# Mutating a nanobody against a Streptomyces hemopexin repeat protein

The starting design was a 126-residue nanobody set against the strands and loops of a hemopexin repeat-containing protein from Streptomyces. Every structure and binding effect here was predicted by computer, and none was measured.

Target sequence: MRGTVFTSSLDAACAVPGSNTDVYLFKGDQYVRYNTKNEGSGGVRKIADEWPRLASTEFASSLDAGCAVPGSSRDVYLFKGERYVRYTV

Starting nanobody: QVQLVESGGGLVQAGGSLRLSCAVSGRLSSDDLVGWFRQAPGKEREFVATILVSVGNTLYADSVKGRFTISRDTAKNMVFLQMNSLKIEDTALYYCAVRNRGYYAKRSSRGDYNYWGQGTQVTVSS

Co-folded model of the target and the binder:
Amino acid sequence: MRGTVFTSSLDAACAVPGSNTDVYLFKGDQYVRYNTKNEGSGGVRKIADEWPRLASTEFASSLDAGCAVPGSSRDVYLFKGERYVRYTV
Amino acid sequence: QVQLVESGGGLVQAGGSLRLSCAVSGRLSSDDLVGWFRQAPGKEREFVATILVSVGNTLYADSVKGRFTISRDTAKNMVFLQMNSLKIEDTALYYCAVRNRGYYAKRSSRGDYNYWGQGTQVTVSS
């Protein structure tokens, strides 16, 4: 995570479903997967490219918040403005 | 079937505080919202605040931000509205409501809330 735009001013973060070490970090139209145990990160990716059901929606950028869905190994909630969505990653 | 019972309304002077409670009977899914709406005489029922109970994410109407706090007690299946710095214009019948119809619509849209309580009156005097 050091040396990336995701070190400050994040739009949102949420736990990766099914992981006890990883989080998604979101900024603008981009995100990374970050390992909180070893502090390593994957490459920067576009939300629209890797989350295709979001590509035509307002959720493809500038999210307000996110979190894993309790009891799910695959789903997240993403929040923007007055709306939210449940997405299977 | 979900049933909702509000309590905690009453008469209070401007600048004062009240805490409303909503007891929810029945089972909610992780996607369900519990919200507060209010209706003054001669006006439409308007959105106040809502909470996604499973994770605690909230949304407030601009007119109440910073003064009202919605919260939950998941063990007791209750939702609360703490109302501080009350103004005369906060006078209304306050309704607790549940939305159990999907998760892409606006959280503030009263038409998507399909279970409603009877309301509890809040009257703010000068």

Numbering runs sequentially along each chain, without an antibody scheme.

All three binding loops touched the target. In CDR1, Ser30 and Asp31 made polar contacts with the target's Tyr77 and Arg86, while Leu33 leaned on its Tyr84. In CDR2, Leu52 and Val55 covered a largely hydrophobic patch formed by the target's Cys67, Pro70, Tyr77, Phe79 and Tyr84. CDR3 ran along the target from Gly81 to Arg86, with the nanobody's Tyr104 also reaching Glu58 and Phe59 in a target helix.

Each design was built on the best one so far, the baseline, and compared with it.

## L52I and G102R

Against the baseline, L52I with G102R was predicted to make a poorer binder. Leu52 had rested on the target's Tyr77, Phe79 and Tyr84. Isoleucine, which branches closer to the backbone, missed Tyr77, and the nanobody's Ser30 lost a hydrogen bond to that same residue. Arg102 in CDR3 found no lasting partner. Looser packing is a plausible cause, though the mutations were not separated.

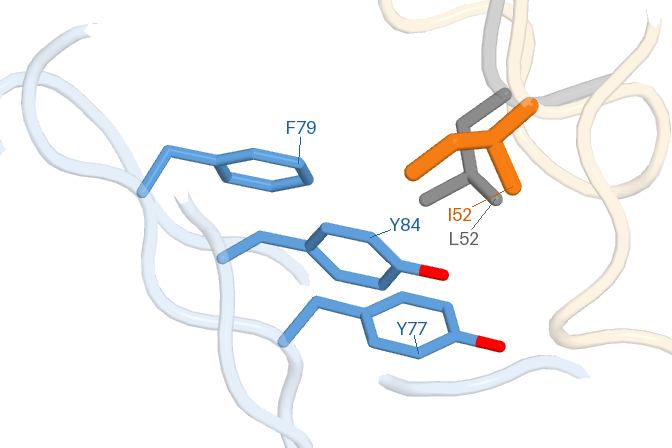
L52I beside the target's Tyr77, Phe79 and Tyr84, with the old side chain gray, the new one orange and target residues blue. These views use one predicted model apiece and draw its polar contacts as dashes; the text goes by what most predictions agree on, which may be fewer bonds.

## Y103K and A105V

Predicted affinity improved with Y103K and A105V. Lys103 gave up tyrosine's packing on the target's Tyr84, Val85 and Arg86 but formed a backbone hydrogen bond with Arg86. Where Ala105 had only grazed the target, Val105 packed on Tyr84 and bonded to its backbone.

Valine favors extended backbones, so CDR3 may have paired better with the target strand, outweighing a lost hydrogen bond from Ser30 to the target's Tyr77. Both mutations entered the baseline.

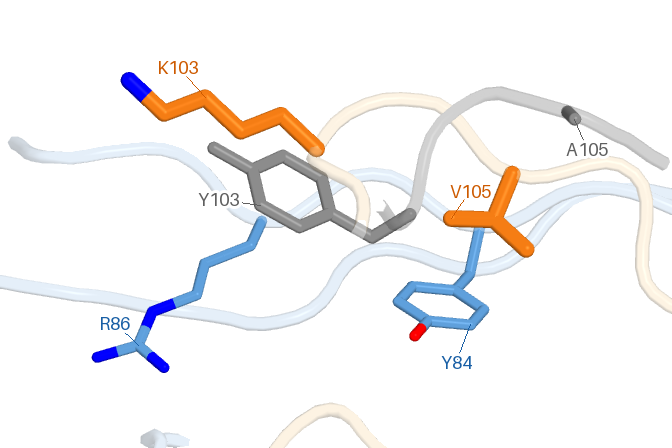
Y103K and A105V near the target's Tyr84 and Arg86, with the old binder laid onto the new pose.

## R107I

For the R107I variant, we'd expect much weaker binding than the baseline's. Arg107 in CDR3 had hydrogen-bonded to the backbone of the target's Gly81 and Glu82 and packed against Glu82 and Tyr84. With isoleucine, the nanobody could not be placed reliably. A short hydrocarbon side chain donates no hydrogen bonds, so the loop probably lost an anchor.

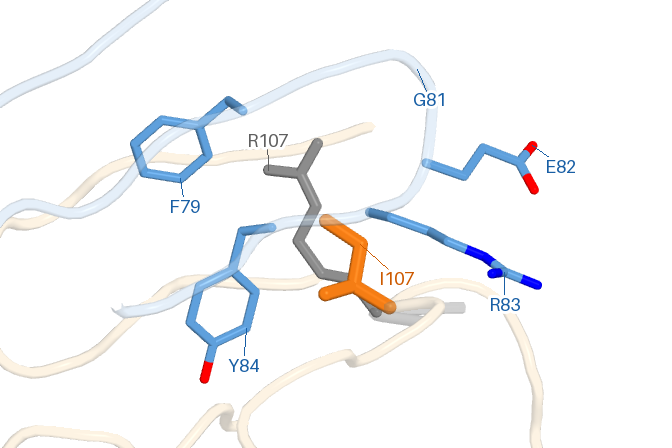
R107I with the target's Phe79, Gly81, Glu82, Arg83 and Tyr84.

## L52Y and V55T

Together, L52Y and V55T were predicted to leave a far poorer binder. Leu52 had sat among the target's aromatic rings, and Val55 against its Cys67, Pro70 and Tyr77. No trustworthy pose emerged. Tyrosine adds bulk and threonine puts a hydroxyl where a methyl was, and either could have upset this hydrophobic patch.

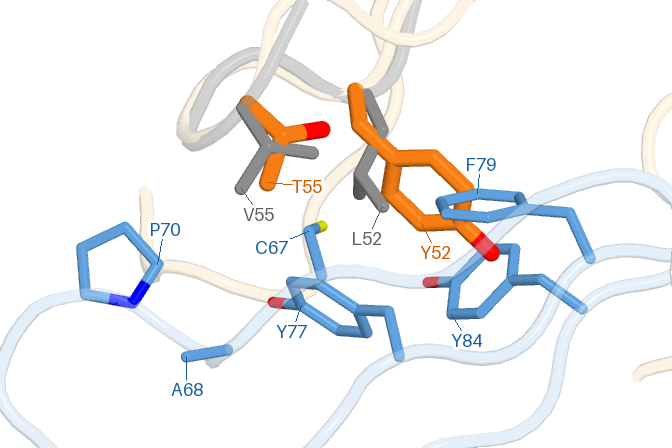
L52Y and V55T laid onto the earlier pose, near the target's Cys67, Pro70, Tyr77, Phe79 and Tyr84.

## V55W

Computed affinity fell sharply with V55W, and the model had no convincing binding mode. Tryptophan is hydrophobic like valine but much larger, which suggests that the space beside the target's Cys67, Pro70 and Tyr77 had room only for something compact.

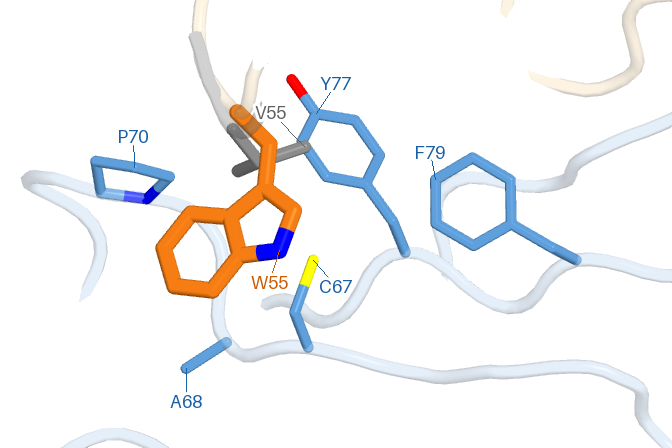
V55W by the target's Cys67, Ala68, Pro70, Tyr77 and Phe79.

## N114Q

We'd expect N114Q to bind on par with the baseline. Neither amide made steady contact with the target from this spot late in CDR3, so the extra methylene presumably had little to affect. The baseline kept Asn114.

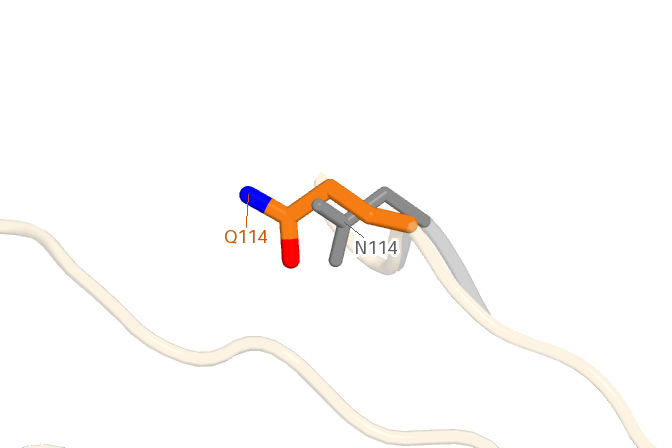
N114Q, with no target residue close enough to draw.

## S109A

S109A was predicted to leave binding essentially unchanged. This CDR3 position stayed off the target as either serine or alanine, and the loop apparently did not need the hydroxyl. Ser109 was retained.

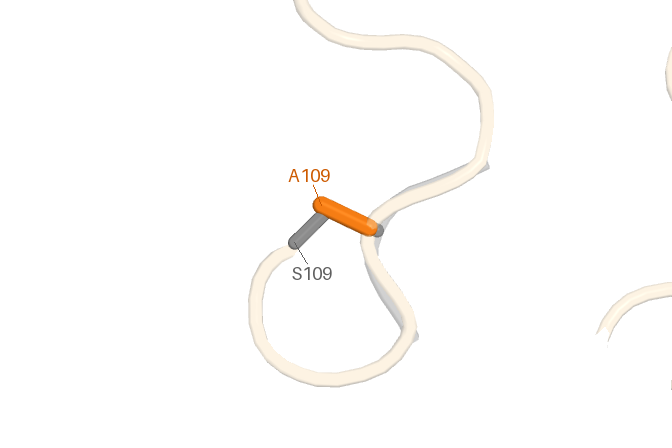
S109A, too far from the target for any of its residues to appear.

## K103V, V105F and K106R

Modelled affinity was severely compromised by K103V, V105F and K106R. The nanobody's Lys103 and Val105 had paired with the target's backbone, while Lys106 lay against the target's Glu82 and Arg83. The variant had no dependable pose. Phenylalanine may have crowded the strand pairing, but any of the three could have contributed.

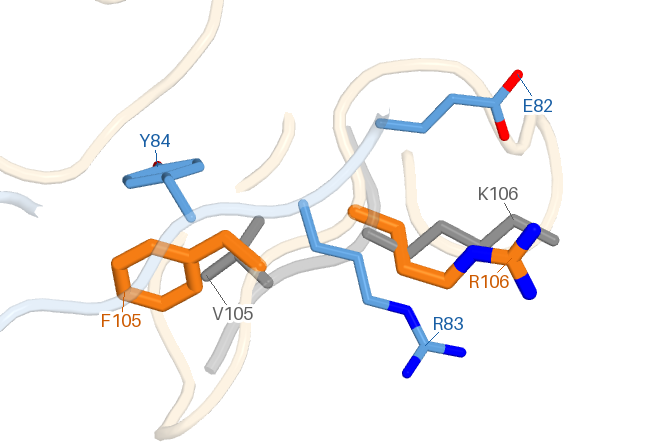
V105F and K106R alongside the target's Glu82, Arg83 and Tyr84.

## L33S

With L33S, we'd expect binding far below the baseline's. Leu33 in CDR1 had pressed on the target's Tyr84, and without it the complex could not be modelled with confidence. Small, polar serine probably left that ring poorly covered, and may also have weakened support for the neighboring loops.

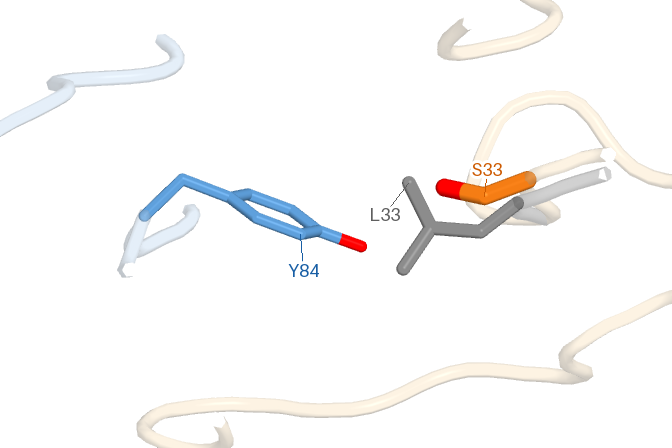
L33S next to the target's Tyr84.

## V55Y and G102L

The pair V55Y and G102L was predicted to give a much poorer binder, with no reliable placement. Tyrosine put another large ring where Val55 had fitted against the target's Pro70 and its neighbors, echoing V55W. Gly102 had only brushed the target's Tyr84, but losing glycine's flexibility could also have strained CDR3.

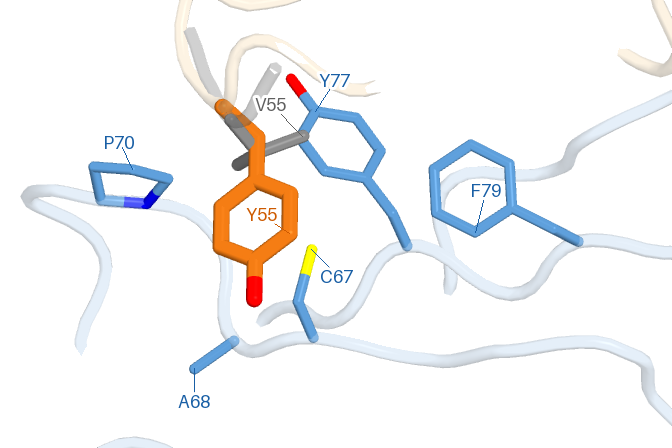
V55Y near the target's Cys67, Ala68, Pro70, Tyr77 and Phe79.

## S30D and R107Y

Predicted affinity dropped steeply for S30D with R107Y, and the pose became uncertain. Ser30 had hydrogen-bonded to the target's Tyr77 and Arg86, and aspartate might in principle suit that arginine. Tyrosine at 107, however, is ill-shaped to reproduce arginine's bonds to the target's loop backbone. That explanation fits R107I, without clearing S30D.

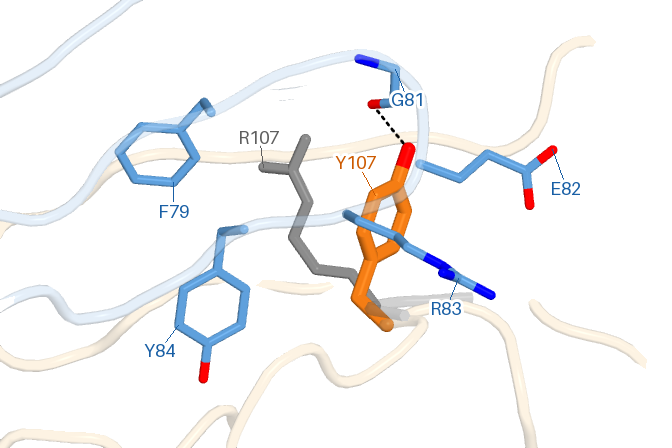
R107Y among the target's Phe79, Gly81, Glu82, Arg83 and Tyr84.

## L52F and V105L

For L52F with V105L, we'd expect far weaker binding than the baseline's. Phe52 touched the same target aromatics as leucine. Leu105 kept its backbone bond to the target's Tyr84 but stopped packing on it.

The nanobody's Asp31 and Leu33 also lost contacts with Tyr84, and Lys103 lost its backbone bond to the target's Arg86. New contacts from Arg99 to the target's Tyr84 and from Arg107 to its Phe79 evidently did not compensate. The larger side chains may have nudged the interface out of alignment.

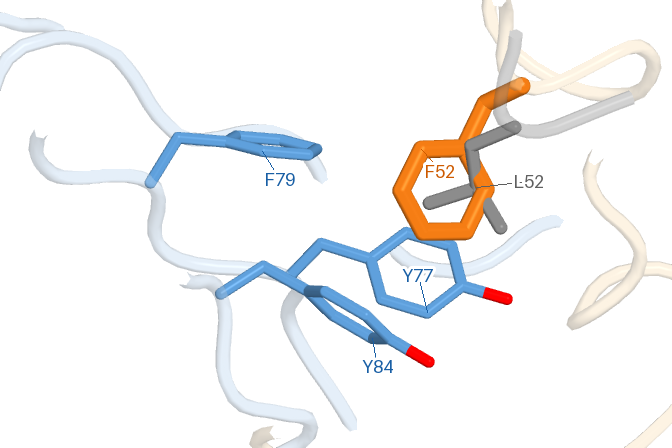
L52F against the target's Tyr77, Phe79 and Tyr84.

## N57D, Y104R and R107Y

Combining N57D, Y104R and R107Y was predicted to leave a far poorer binder, and no credible pose was found. Asn57 had touched the target's Phe79, while Tyr104 had hydrogen-bonded to its Glu58 and packed on residues including Phe59 and Val85. Both positions became charged beside hydrophobic surface, though losing Arg107 might alone explain the result.

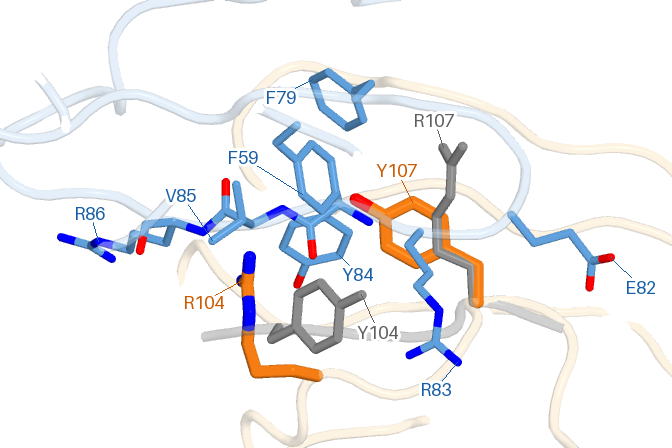
Y104R and R107Y laid onto the earlier pose, with the target's Phe59, Phe79 and Glu82 through Arg86.

## L59Y and K103L

Computed affinity was about the same with L59Y and K103L. Tyr59 in CDR2 extended leucine's contact with the target's Glu82 to Gly81. Leu103 kept the backbone bond to the target's Arg86 and added packing there. Meanwhile, the nanobody's Lys106 came near the like-charged target Arg83, and Ser30 lost its backbone bond to the target's Tyr77. Gains and losses may have cancelled, and neither mutation was kept.

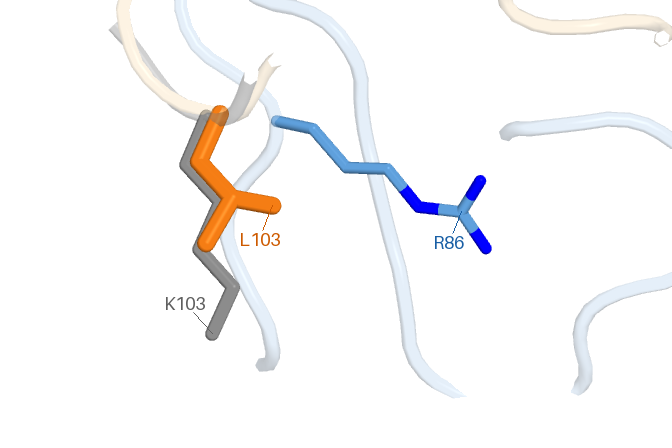
K103L beside the target's Arg86.

## S54A, N57R and S108T

With S54A, N57R and S108T, we'd expect stronger binding than the baseline's. In CDR2, Ala54 stayed on the target's Pro70 but gave up serine's hydrogen bond to Tyr77, and Arg57 packed on the target's Phe79 as asparagine had. In CDR3, Thr108 preserved the hydrogen bond to the target's Glu82 and added packing.

Arginine can stack on aromatic rings and threonine offers an extra methyl, so both could have helped. Still, CDR1 lost hydrogen bonds to the target's Tyr77 and Tyr84, and the contacts do not fully explain the gain. All three mutations were carried forward.

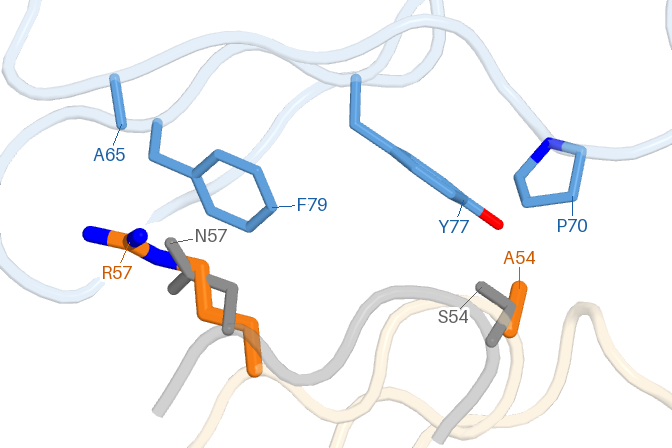
S54A and N57R with the target's Ala65, Pro70, Tyr77 and Phe79.

## R99N, Y104S and D112E

R99N, Y104S and D112E were predicted to leave the binder about as good as the baseline. In CDR3, position 99 had no steady target contact before or after, and Glu112 only skimmed the target's Arg83. Ser104 traded tyrosine's packing on the target's Val85 for a hydrogen bond to Arg83, so the ring seemed replaceable in this combination. The baseline stood.

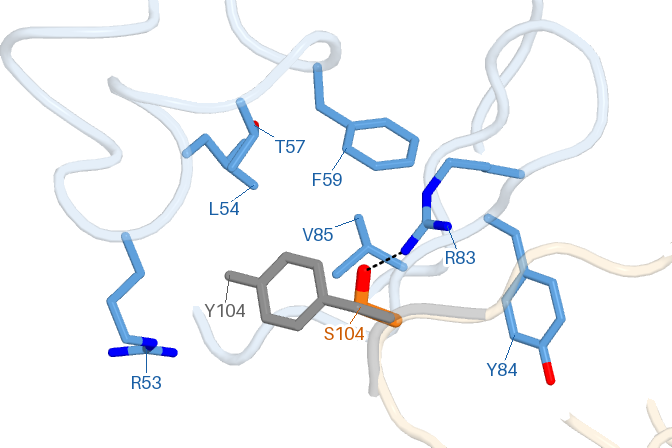
Y104S near the target's Phe59, Arg83, Tyr84 and Val85.

## K103Y

Predicted affinity rose with K103Y, which restored the original residue and was kept. Tyr103 maintained the backbone bond to the target's Arg86 and packed against it. The nanobody's Arg101 also came to rest on Arg86, despite their like charges.

An aromatic ring plausibly suits arginine better than a positive lysine does. This hints that A105V drove the earlier paired gain, although it was never tested alone.

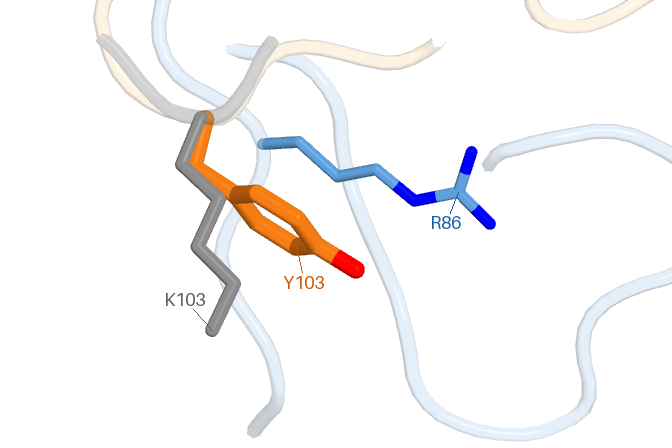
K103Y next to the target's Arg86.

## What the predictions favor

The best design carried S54A, N57R, A105V and S108T. It had a confidently modelled interface and was predicted to bind far better than the starting nanobody.

Final nanobody: QVQLVESGGGLVQAGGSLRLSCAVSGRLSSDDLVGWFRQAPGKEREFVATILVAVGRTLYADSVKGRFTISRDTAKNMVFLQMNSLKIEDTALYYCAVRNRGYYVKRTSRGDYNYWGQGTQVTVSS

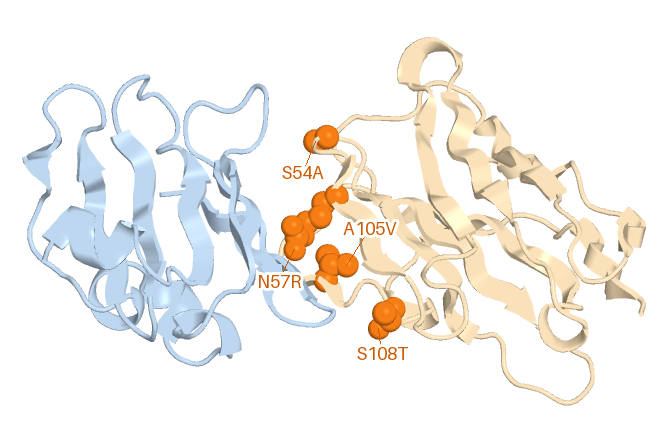
The whole final complex, with the target pale blue, the nanobody pale orange and side chains that differ from the start as orange spheres.

The predictions favor modestly sized hydrophobic side chains over the target's patch around Pro70, Tyr77, Phe79 and Tyr84: Leu33, Leu52 and Val55 on the nanobody, with Ala54 and Arg57 alongside. They also favor a CDR3 that pairs with the target's backbone, placing Val105 on Tyr84 and an aromatic Tyr103 on Arg86, which also takes a salt bridge from the nanobody's Asp31. The target's Gly81–Glu82 loop appears to want the long hydrogen-bond donor Arg107, with Thr108 beside it.

Binder positions 109 and 114 tolerated conservative changes, and 59 and 104 showed some latitude in combinations. The clearest things to avoid are replacing Arg107, putting a large ring at 55 and shrinking Leu33 to serine. Replacing Leu52 or enlarging Val105 also looks risky, although those mutations were only tried alongside others.